The target is Tropinone reductase-like 1, from Pentapetalae.

Target sequence: MNGHASVVPIGKRLEGKVAIITGGASGIGESTARLFVRHGAKVIIADVQDDIGLSICRHLASHGTASFVHCDVTSDSDVKNVVDTAVSKYGKLDIMFNNAAYPAT

Starting minibinder sequence: SREEDRTLVGEVSEEAYRAAAPRGEAIPVRAEGRTLLFVLLDRPPPPDPSDLSGPGLAVLFEDGEVRLYDATVTPLPSAAGRAVFEFTDLRLLD

In silico complex, binder last:
């Protein structure tokens, strides 16, 4: 294939995948969500920062599928709820990108 | 210009691996001072880190940016309590 990435889509490596990104209302998490949506994933942004997370999802919605779920990663019930939401909304969960956990541990 | 084979070696504690794998989480690997999150393409992470092998995707934070790579993971010999992996055939997706 021609190497013209800006004209020919560089790939839909995540087409059909459903991903949760915890800490997704942060700079790193937002960047990951954008890349995942660009490559075809349906993304749930899971964070405690509701206004920021909803704003990011509205921005990403013009490029693909993104939604927000309030989630404190230290709460087992919140984590269960975001997983359940992925299943109820998108039928499955393929990728759990637990961005929020790494600096805390 | 040319396609390049980039290789990274990284590690995760067995404890962290066993915390992530049953939950279907991307595997959090420390590679060359960076966090690399790895996902197999078509299956969940295996319960045993010595079985984590094959084609996948690596999300790498470097130079203030998040980058997504195709990558192949291969387990390497390691001391008890650690899991060590080699990531080969890295190809930047954006």
């Amino acid at each position: 294939m021609n190497g013209h990435a800006s004209v020919v889509p560089i790939g839909k490596r995540l087409e059909g995948k459903v991903a949760i990104i915890t800490g997704g209302a942060s700079g790193i998490g937002e960047s990951t969500a954008r890349l995942f949506v660009r490559h075809g994933a349906k993304v749930i942004i899971a964070d405690v920062q509701d206004d920021i997370g909803l704003s990011i999802c509205r921005h990403l919605a013009s490029h693909g599928t993104a939604s927000f779920v309030h989630c404190d990663v230290t709460s087992d019930s919140d984590v269960k709820n975001v997983v359940d939401t992925a299943v109820s909304k998108y039928g499955k969960l393929d990728i759990m990108f637990n961005n929020a956990a790494y600096p805390a541990t | 210009s040319r396609e390049e084979d980039r290789t990274l070696v990284g590690e995760v504690s067995e404890e962290a691996y066993r915390a992530a794998a049953p939950r279907g989480e991307a595997i959090p690997v420390r590679a060359e001072g960076r966090t690399l999150l790895f996902v197999l393409l078509d299956r969940p992470p295996p319960p045993d880190p010595s079985d984590l092998s094959g084609p996948g995707l690596a999300v790498l934070f470097e130079d203030g940016e998040v980058r997504l790579y195709d990558a192949t993971v291969t387990p390497l010999p390691s001391a008890a309590g650690r899991a060590v992996f080699e990531f080969t055939d890295l190809r930047l997706l954006d």

All structures and changes in binding described here are computer predictions, not laboratory measurements.

## Candidate 1: R23M and D70W

Together, R23M and D70W give a much poorer predicted binder than the starting design, which remains the parent. The binder's loop residue R23 only grazes target M96, but its D70, on strand 5, forms a salt bridge with target R13. The candidate cannot be placed reliably on the target. Loss of the charge pair is a likely cause, although neither edit is tested alone.

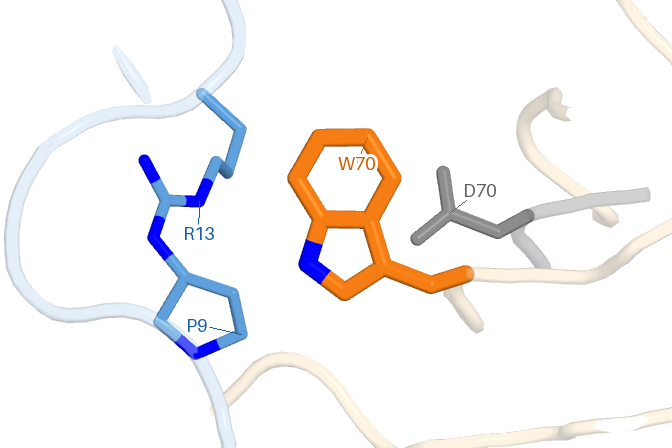
D70W near target P9 and R13, with the old side chain in gray, the new one in orange and target residues in blue. Only one of the repeated predictions is pictured each time, with dashes for its possible hydrogen bonds; the discussion ignores those that don't recur across predictions.

## Candidate 2: V66I, L68Q and D94S

With V66I, L68Q and D94S, predicted affinity is far lower. On the parent's strand 5, V66 rests against target helix residues I28, S31, T32 and L35, and L68 meets target H39. The binder's terminal D94 makes only marginal contact. No dependable complex emerges, so crowding at 66 and added polarity at 68 are only possible explanations.

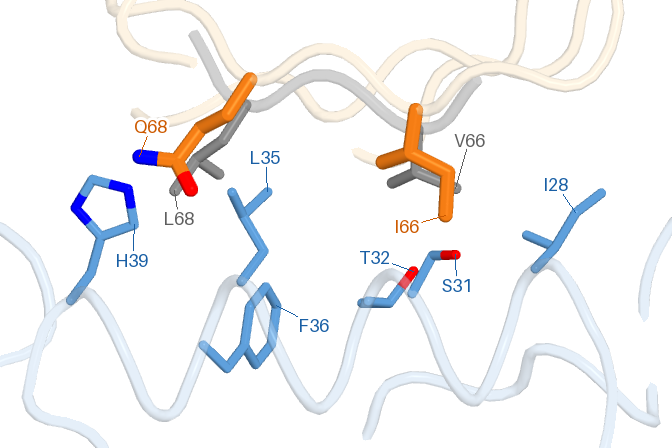
V66I and L68Q beside target I28, S31, T32, L35, F36 and H39.

## Candidate 3: L68I and D94A

The pair L68I and D94A underperforms the parent in silico. Binder residue 68 trades target H39 for L35 and F36, while residue 94 stays peripheral. Elsewhere, binder D42 loses its salt bridge to target K17, and binder V59 and L93 let go of target F36 and R13, respectively. These losses may outweigh the new packing.

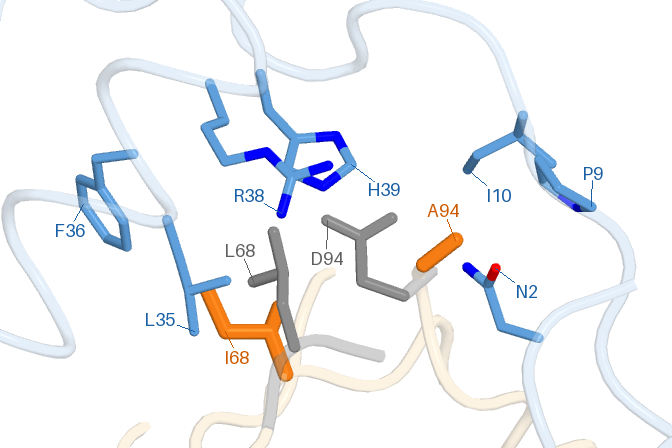
D94A and L68I, with target residues including L35, F36, R38 and H39.

## Candidate 4: A26Y

A26Y is predicted to be harmful. In the parent, A26 on strand 2 shares a main-chain hydrogen bond with target M96. Tyrosine instead leans on target I95, and both that bond and binder V39's contact with I95 disappear. The ring may be too bulky to let the two backbones pair.

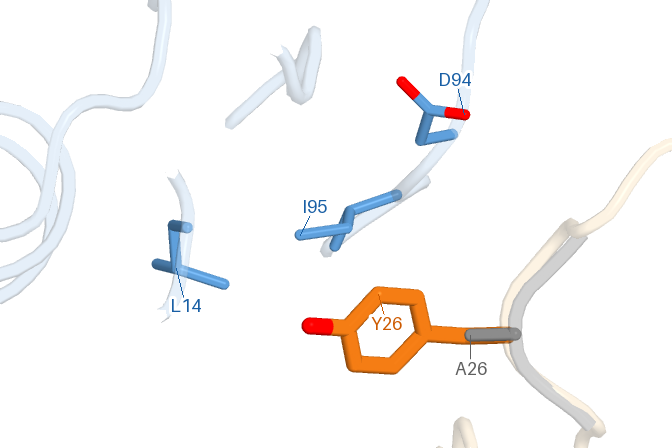
A26Y near target L14, D94 and I95, with the old binder superimposed on the new pose.

## Candidate 5: G24V and T35P

Combining G24V and T35P yields a better predicted binder. Where the loop glycine only brushes the target, valine sits against target L93 and D94 and makes a backbone hydrogen bond with target M96. Binder position 35, on strand 3, has no consistent contact before or after, and the salt bridge from binder D42 to target K17 is lost. The contacts point toward valine, but an indirect contribution from proline cannot be excluded. Both edits pass into the new parent.

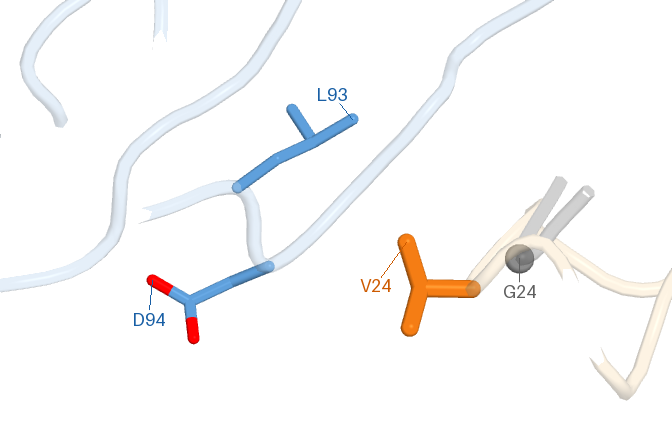
G24V beside target L93 and D94.

## Candidate 6: L68R

L68R lowers predicted affinity sharply. The parent's leucine lies against L35 and H39 of the target helix, whereas the arginine variant has no trustworthy placement. A long, charged side chain probably suits this partly hydrophobic patch poorly, especially with target R38 nearby.

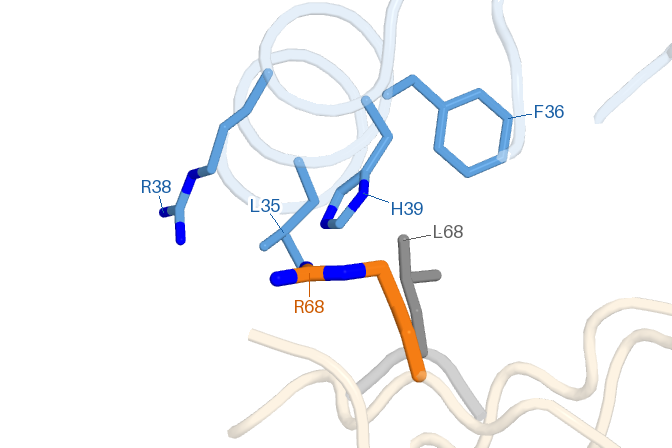
L68R overlaid on the parent's pose, near target L35, F36, R38 and H39.

## Candidate 7: L57Y and L92S

The candidate carrying L57Y and L92S is a poorer predicted binder. On strand 4, tyrosine keeps leucine's contact with target L14, reaches target R13 and hydrogen-bonds to its backbone. Binder D42 also regains its salt bridge with target K17, while loop position 92 makes no lasting contact in either form. The contacts do not explain the decline, a reminder that added interactions need not improve a design.

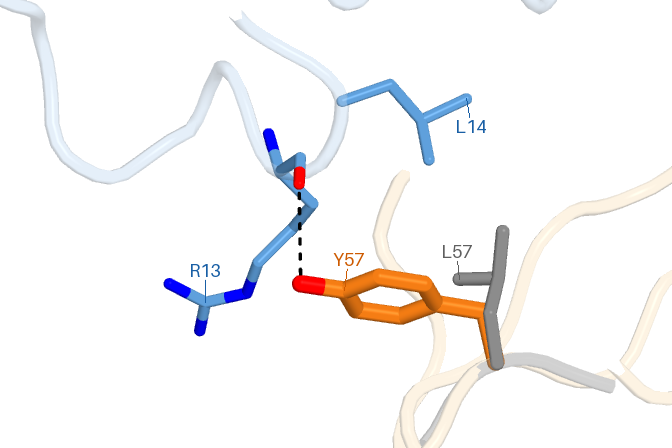
L57Y next to target R13 and L14.

## Candidate 8: P28L, V39K and L68T

As a set, P28L, V39K and L68T are predicted to be very harmful. In the parent, P28 on strand 2 meets target Y102, V39 on strand 3 meets target I95, and L68 meets target L35 and H39. The candidate's position on the target is too uncertain to read. A charge beside hydrophobic I95 and a shorter, polar residue at 68 are both plausible liabilities.

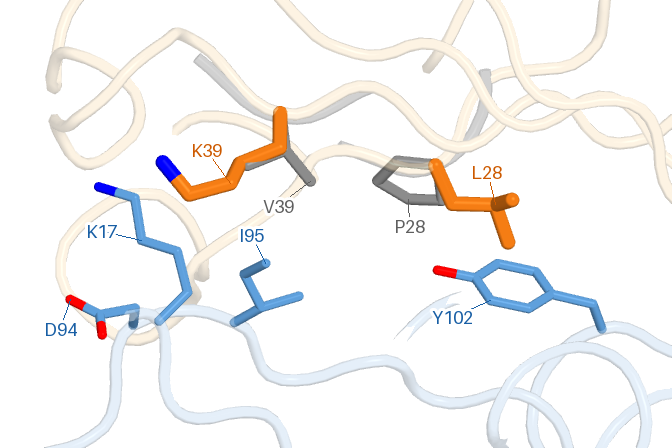
P28L and V39K overlaid on the parent's pose, with target K17, D94, I95 and Y102.

## Candidate 9: V24M and R91Y

V24M and R91Y leave predicted affinity about the same, and the parent is retained. Methionine gives up valine's contact with target L93 but preserves the contact with target D94 and the backbone bond to target M96. Binder loop position 91 has no steady partner either way. Position 24 seems tolerant here, perhaps because either residue can supply the main-chain bond.

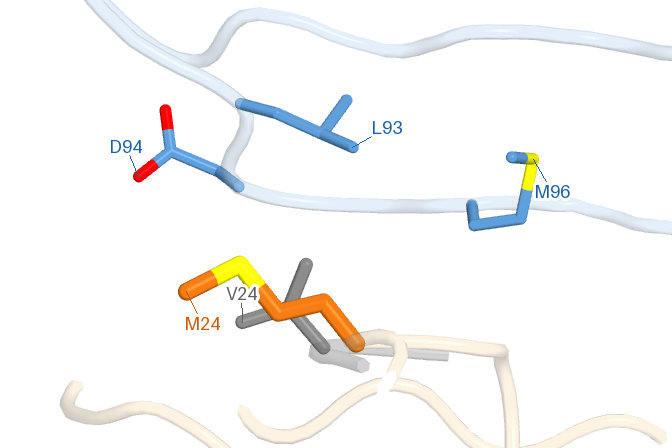
V24M alongside target L93, D94 and M96.

## Candidate 10: D70Y

On its own, D70Y underperforms by a wide margin in silico. Tyrosine still lies against target R13 but cannot reproduce aspartate's salt bridge. The binder shifts, and its V59 loses contact with target F97. This single edit suggests that a negative charge at 70 helps hold the binder in position.

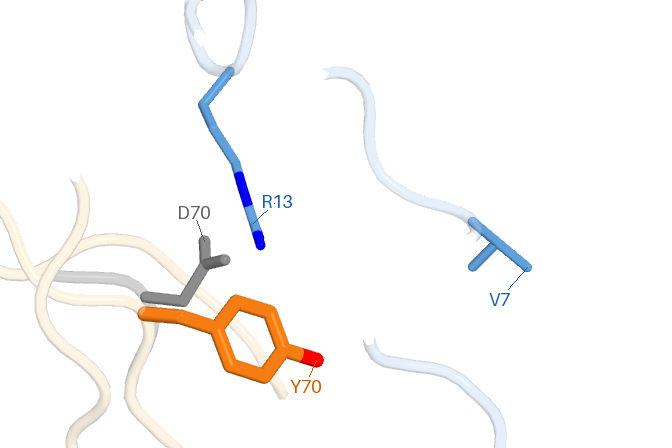
D70Y with target V7 and R13.

## Candidate 11: V24I, L37M and L93F

Predicted affinity falls steeply with V24I, L37M and L93F. In the parent, V24 engages target L93, D94 and M96, L37 on strand 3 contacts target F97 and Y102, and the binder's own loop residue L93 contacts target R13 and H39. The replacements are all hydrophobic, yet no credible complex results. Shape may matter at one or more of these sites, but the edits cannot be separated.

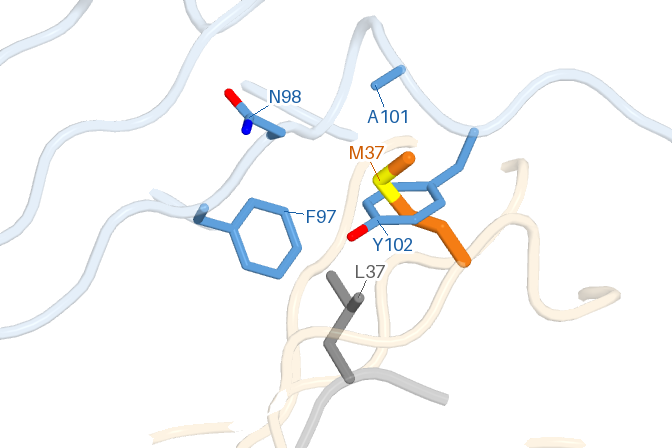
L37M overlaid on the parent's pose, near target F97, N98, A101 and Y102.

## Candidate 12: E25A, A26S and D70E

With E25A, A26S and D70E, the candidate outperforms the parent in silico. Binder loop residue 25 exchanges its contacts with target M96 and N98 for a backbone hydrogen bond with target D94. S26 settles against target I95 and, like the alanine it replaces, bonds to the M96 backbone. E70 keeps the salt bridge to target R13 and adds packing, plausibly through its extra methylene group.

The binder shifts, bringing its L41 against target R13, while its V24 loses the bond to M96 and its P28 and L37 leave target Y102. No single edit can take the credit, and all three are carried forward.

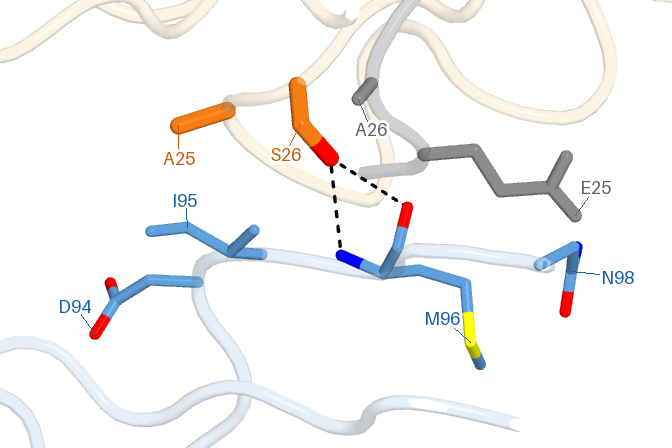
A26S and E25A along target D94, I95, M96 and N98.

## Candidate 13: L37P

L37P makes a poorer predicted binder. Leucine rests on target F97, whereas proline only skims target Y102. The binder moves, and its V59 picks up F97, apparently without compensating. Proline has less reach and lacks a backbone NH, so it may both remove packing and disturb strand 3.

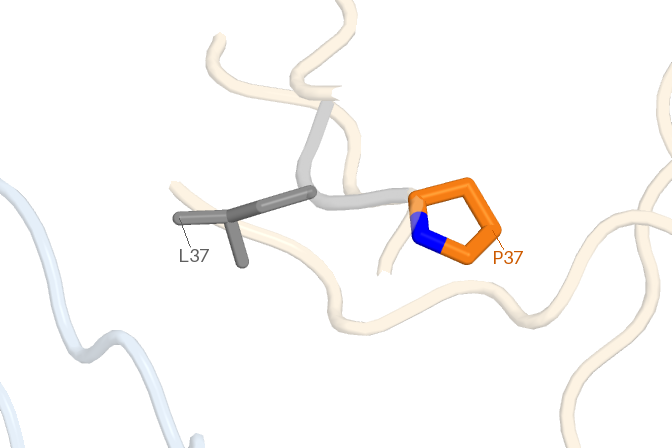
L37P, with the old binder superimposed on the new pose and no target residue near enough to show.

## Candidate 14: E70I

Predicted affinity is lower after E70I. Isoleucine hardly reaches target R13, so glutamate's salt bridge and packing both go. Binder L41 also loses its packing against R13, and binder V66 loses target T32. As with tyrosine, a neutral side chain appears to be a poor substitute for the acid.

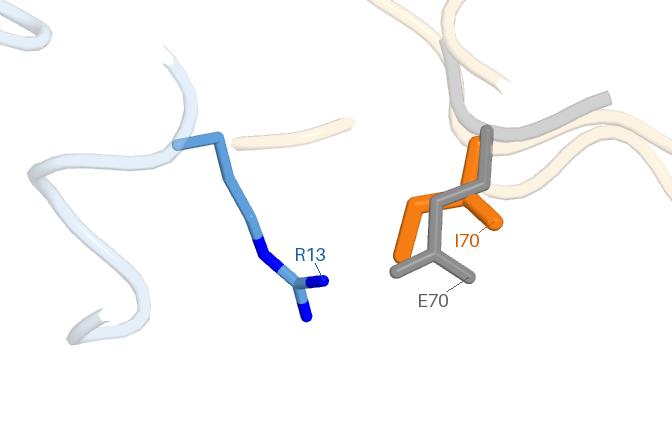
E70I beside target R13.

## Candidate 15: F61W

F61W is predicted to be helpful and becomes part of the parent. On strand 4, tryptophan retains phenylalanine's contacts with target I28 and F97 and adds both packing and a hydrogen bond with target T32. Binder V66 gives up T32, while binder P28 regains target Y102. The indole probably fits because it offers a broad nonpolar face and an NH donor to a hydrophobic patch that includes a polar residue.

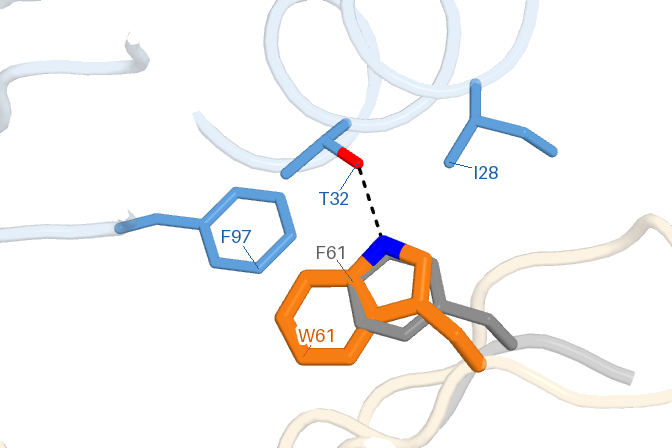
F61W among target I28, T32 and F97.

## Candidate 16: V29E and E70P

V29E with E70P produces a far poorer predicted binder. On strand 2, residue 29 loses only a faint contact with target Y102, but P70 forfeits the salt bridge and scarcely meets target R13. The binder repositions: its L37 gains target F36, while its S26, P35 and D94 lose their interactions with target I95, Y102 and R38, respectively. The missing charge and a proline within strand 5 are likely causes, though V29E may contribute.

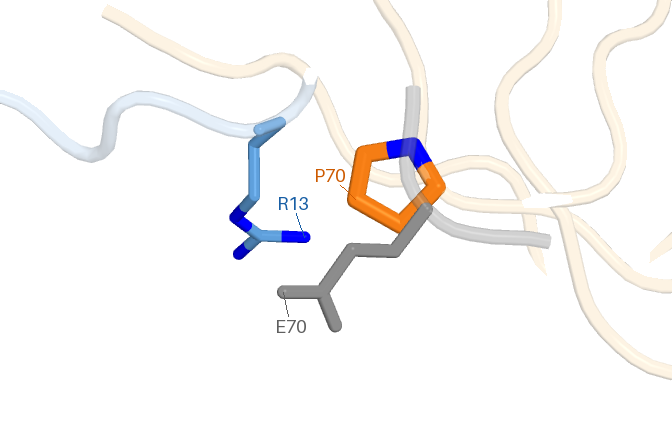
E70P near target R13.

## What the target wants from a binder

The best design is candidate 15, a far better predicted binder than the starting design, with a confidently modelled interface. It carries G24V, E25A, A26S, T35P, F61W and D70E.

Final sequence: SREEDRTLVGEVSEEAYRAAAPRVASIPVRAEGRPLLFVLLDRPPPPDPSDLSGPGLAVLWEDGEVRLYEATVTPLPSAAGRAVFEFTDLRLLD

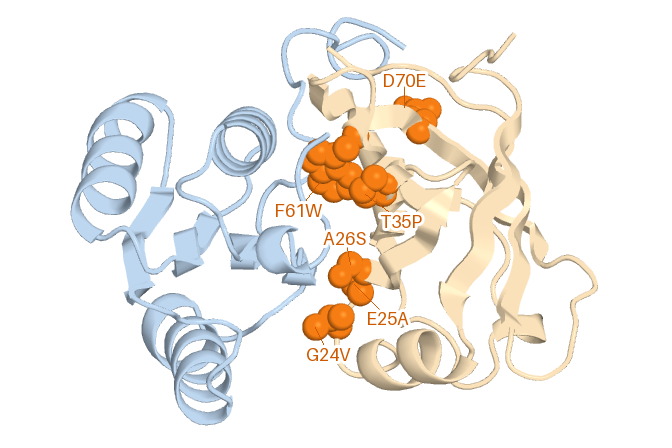
The final complex, with the target in pale blue, the binder in pale orange and side chains that differ from the start as orange spheres.

The predictions favor a largely hydrophobic binder sheet laid across the target's helix and its I95–F97 strand. Binder L37 and V39 cover target F97 and I95, binder L57 and V59 cover target L14 and F36, and binder V66 and L68 follow the helix at S31, L35 and H39. At binder position 61, tryptophan is preferred to phenylalanine, the only improvement traced to a single edit.

They also favor an acidic side chain at binder position 70, opposite target R13. At binder positions 24 to 26, the preferred pattern is a hydrophobic residue followed by small ones, which lie close enough to hydrogen-bond with the target backbone at D94 and M96, although this pattern arises from combined edits.

On the binder, the predictions argue against neutral residues at 70, tyrosine at 26, proline at 37 and arginine at 68. Leucine is the safest choice at 68, since every candidate replacing it fares worse in silico, though only arginine is tested alone.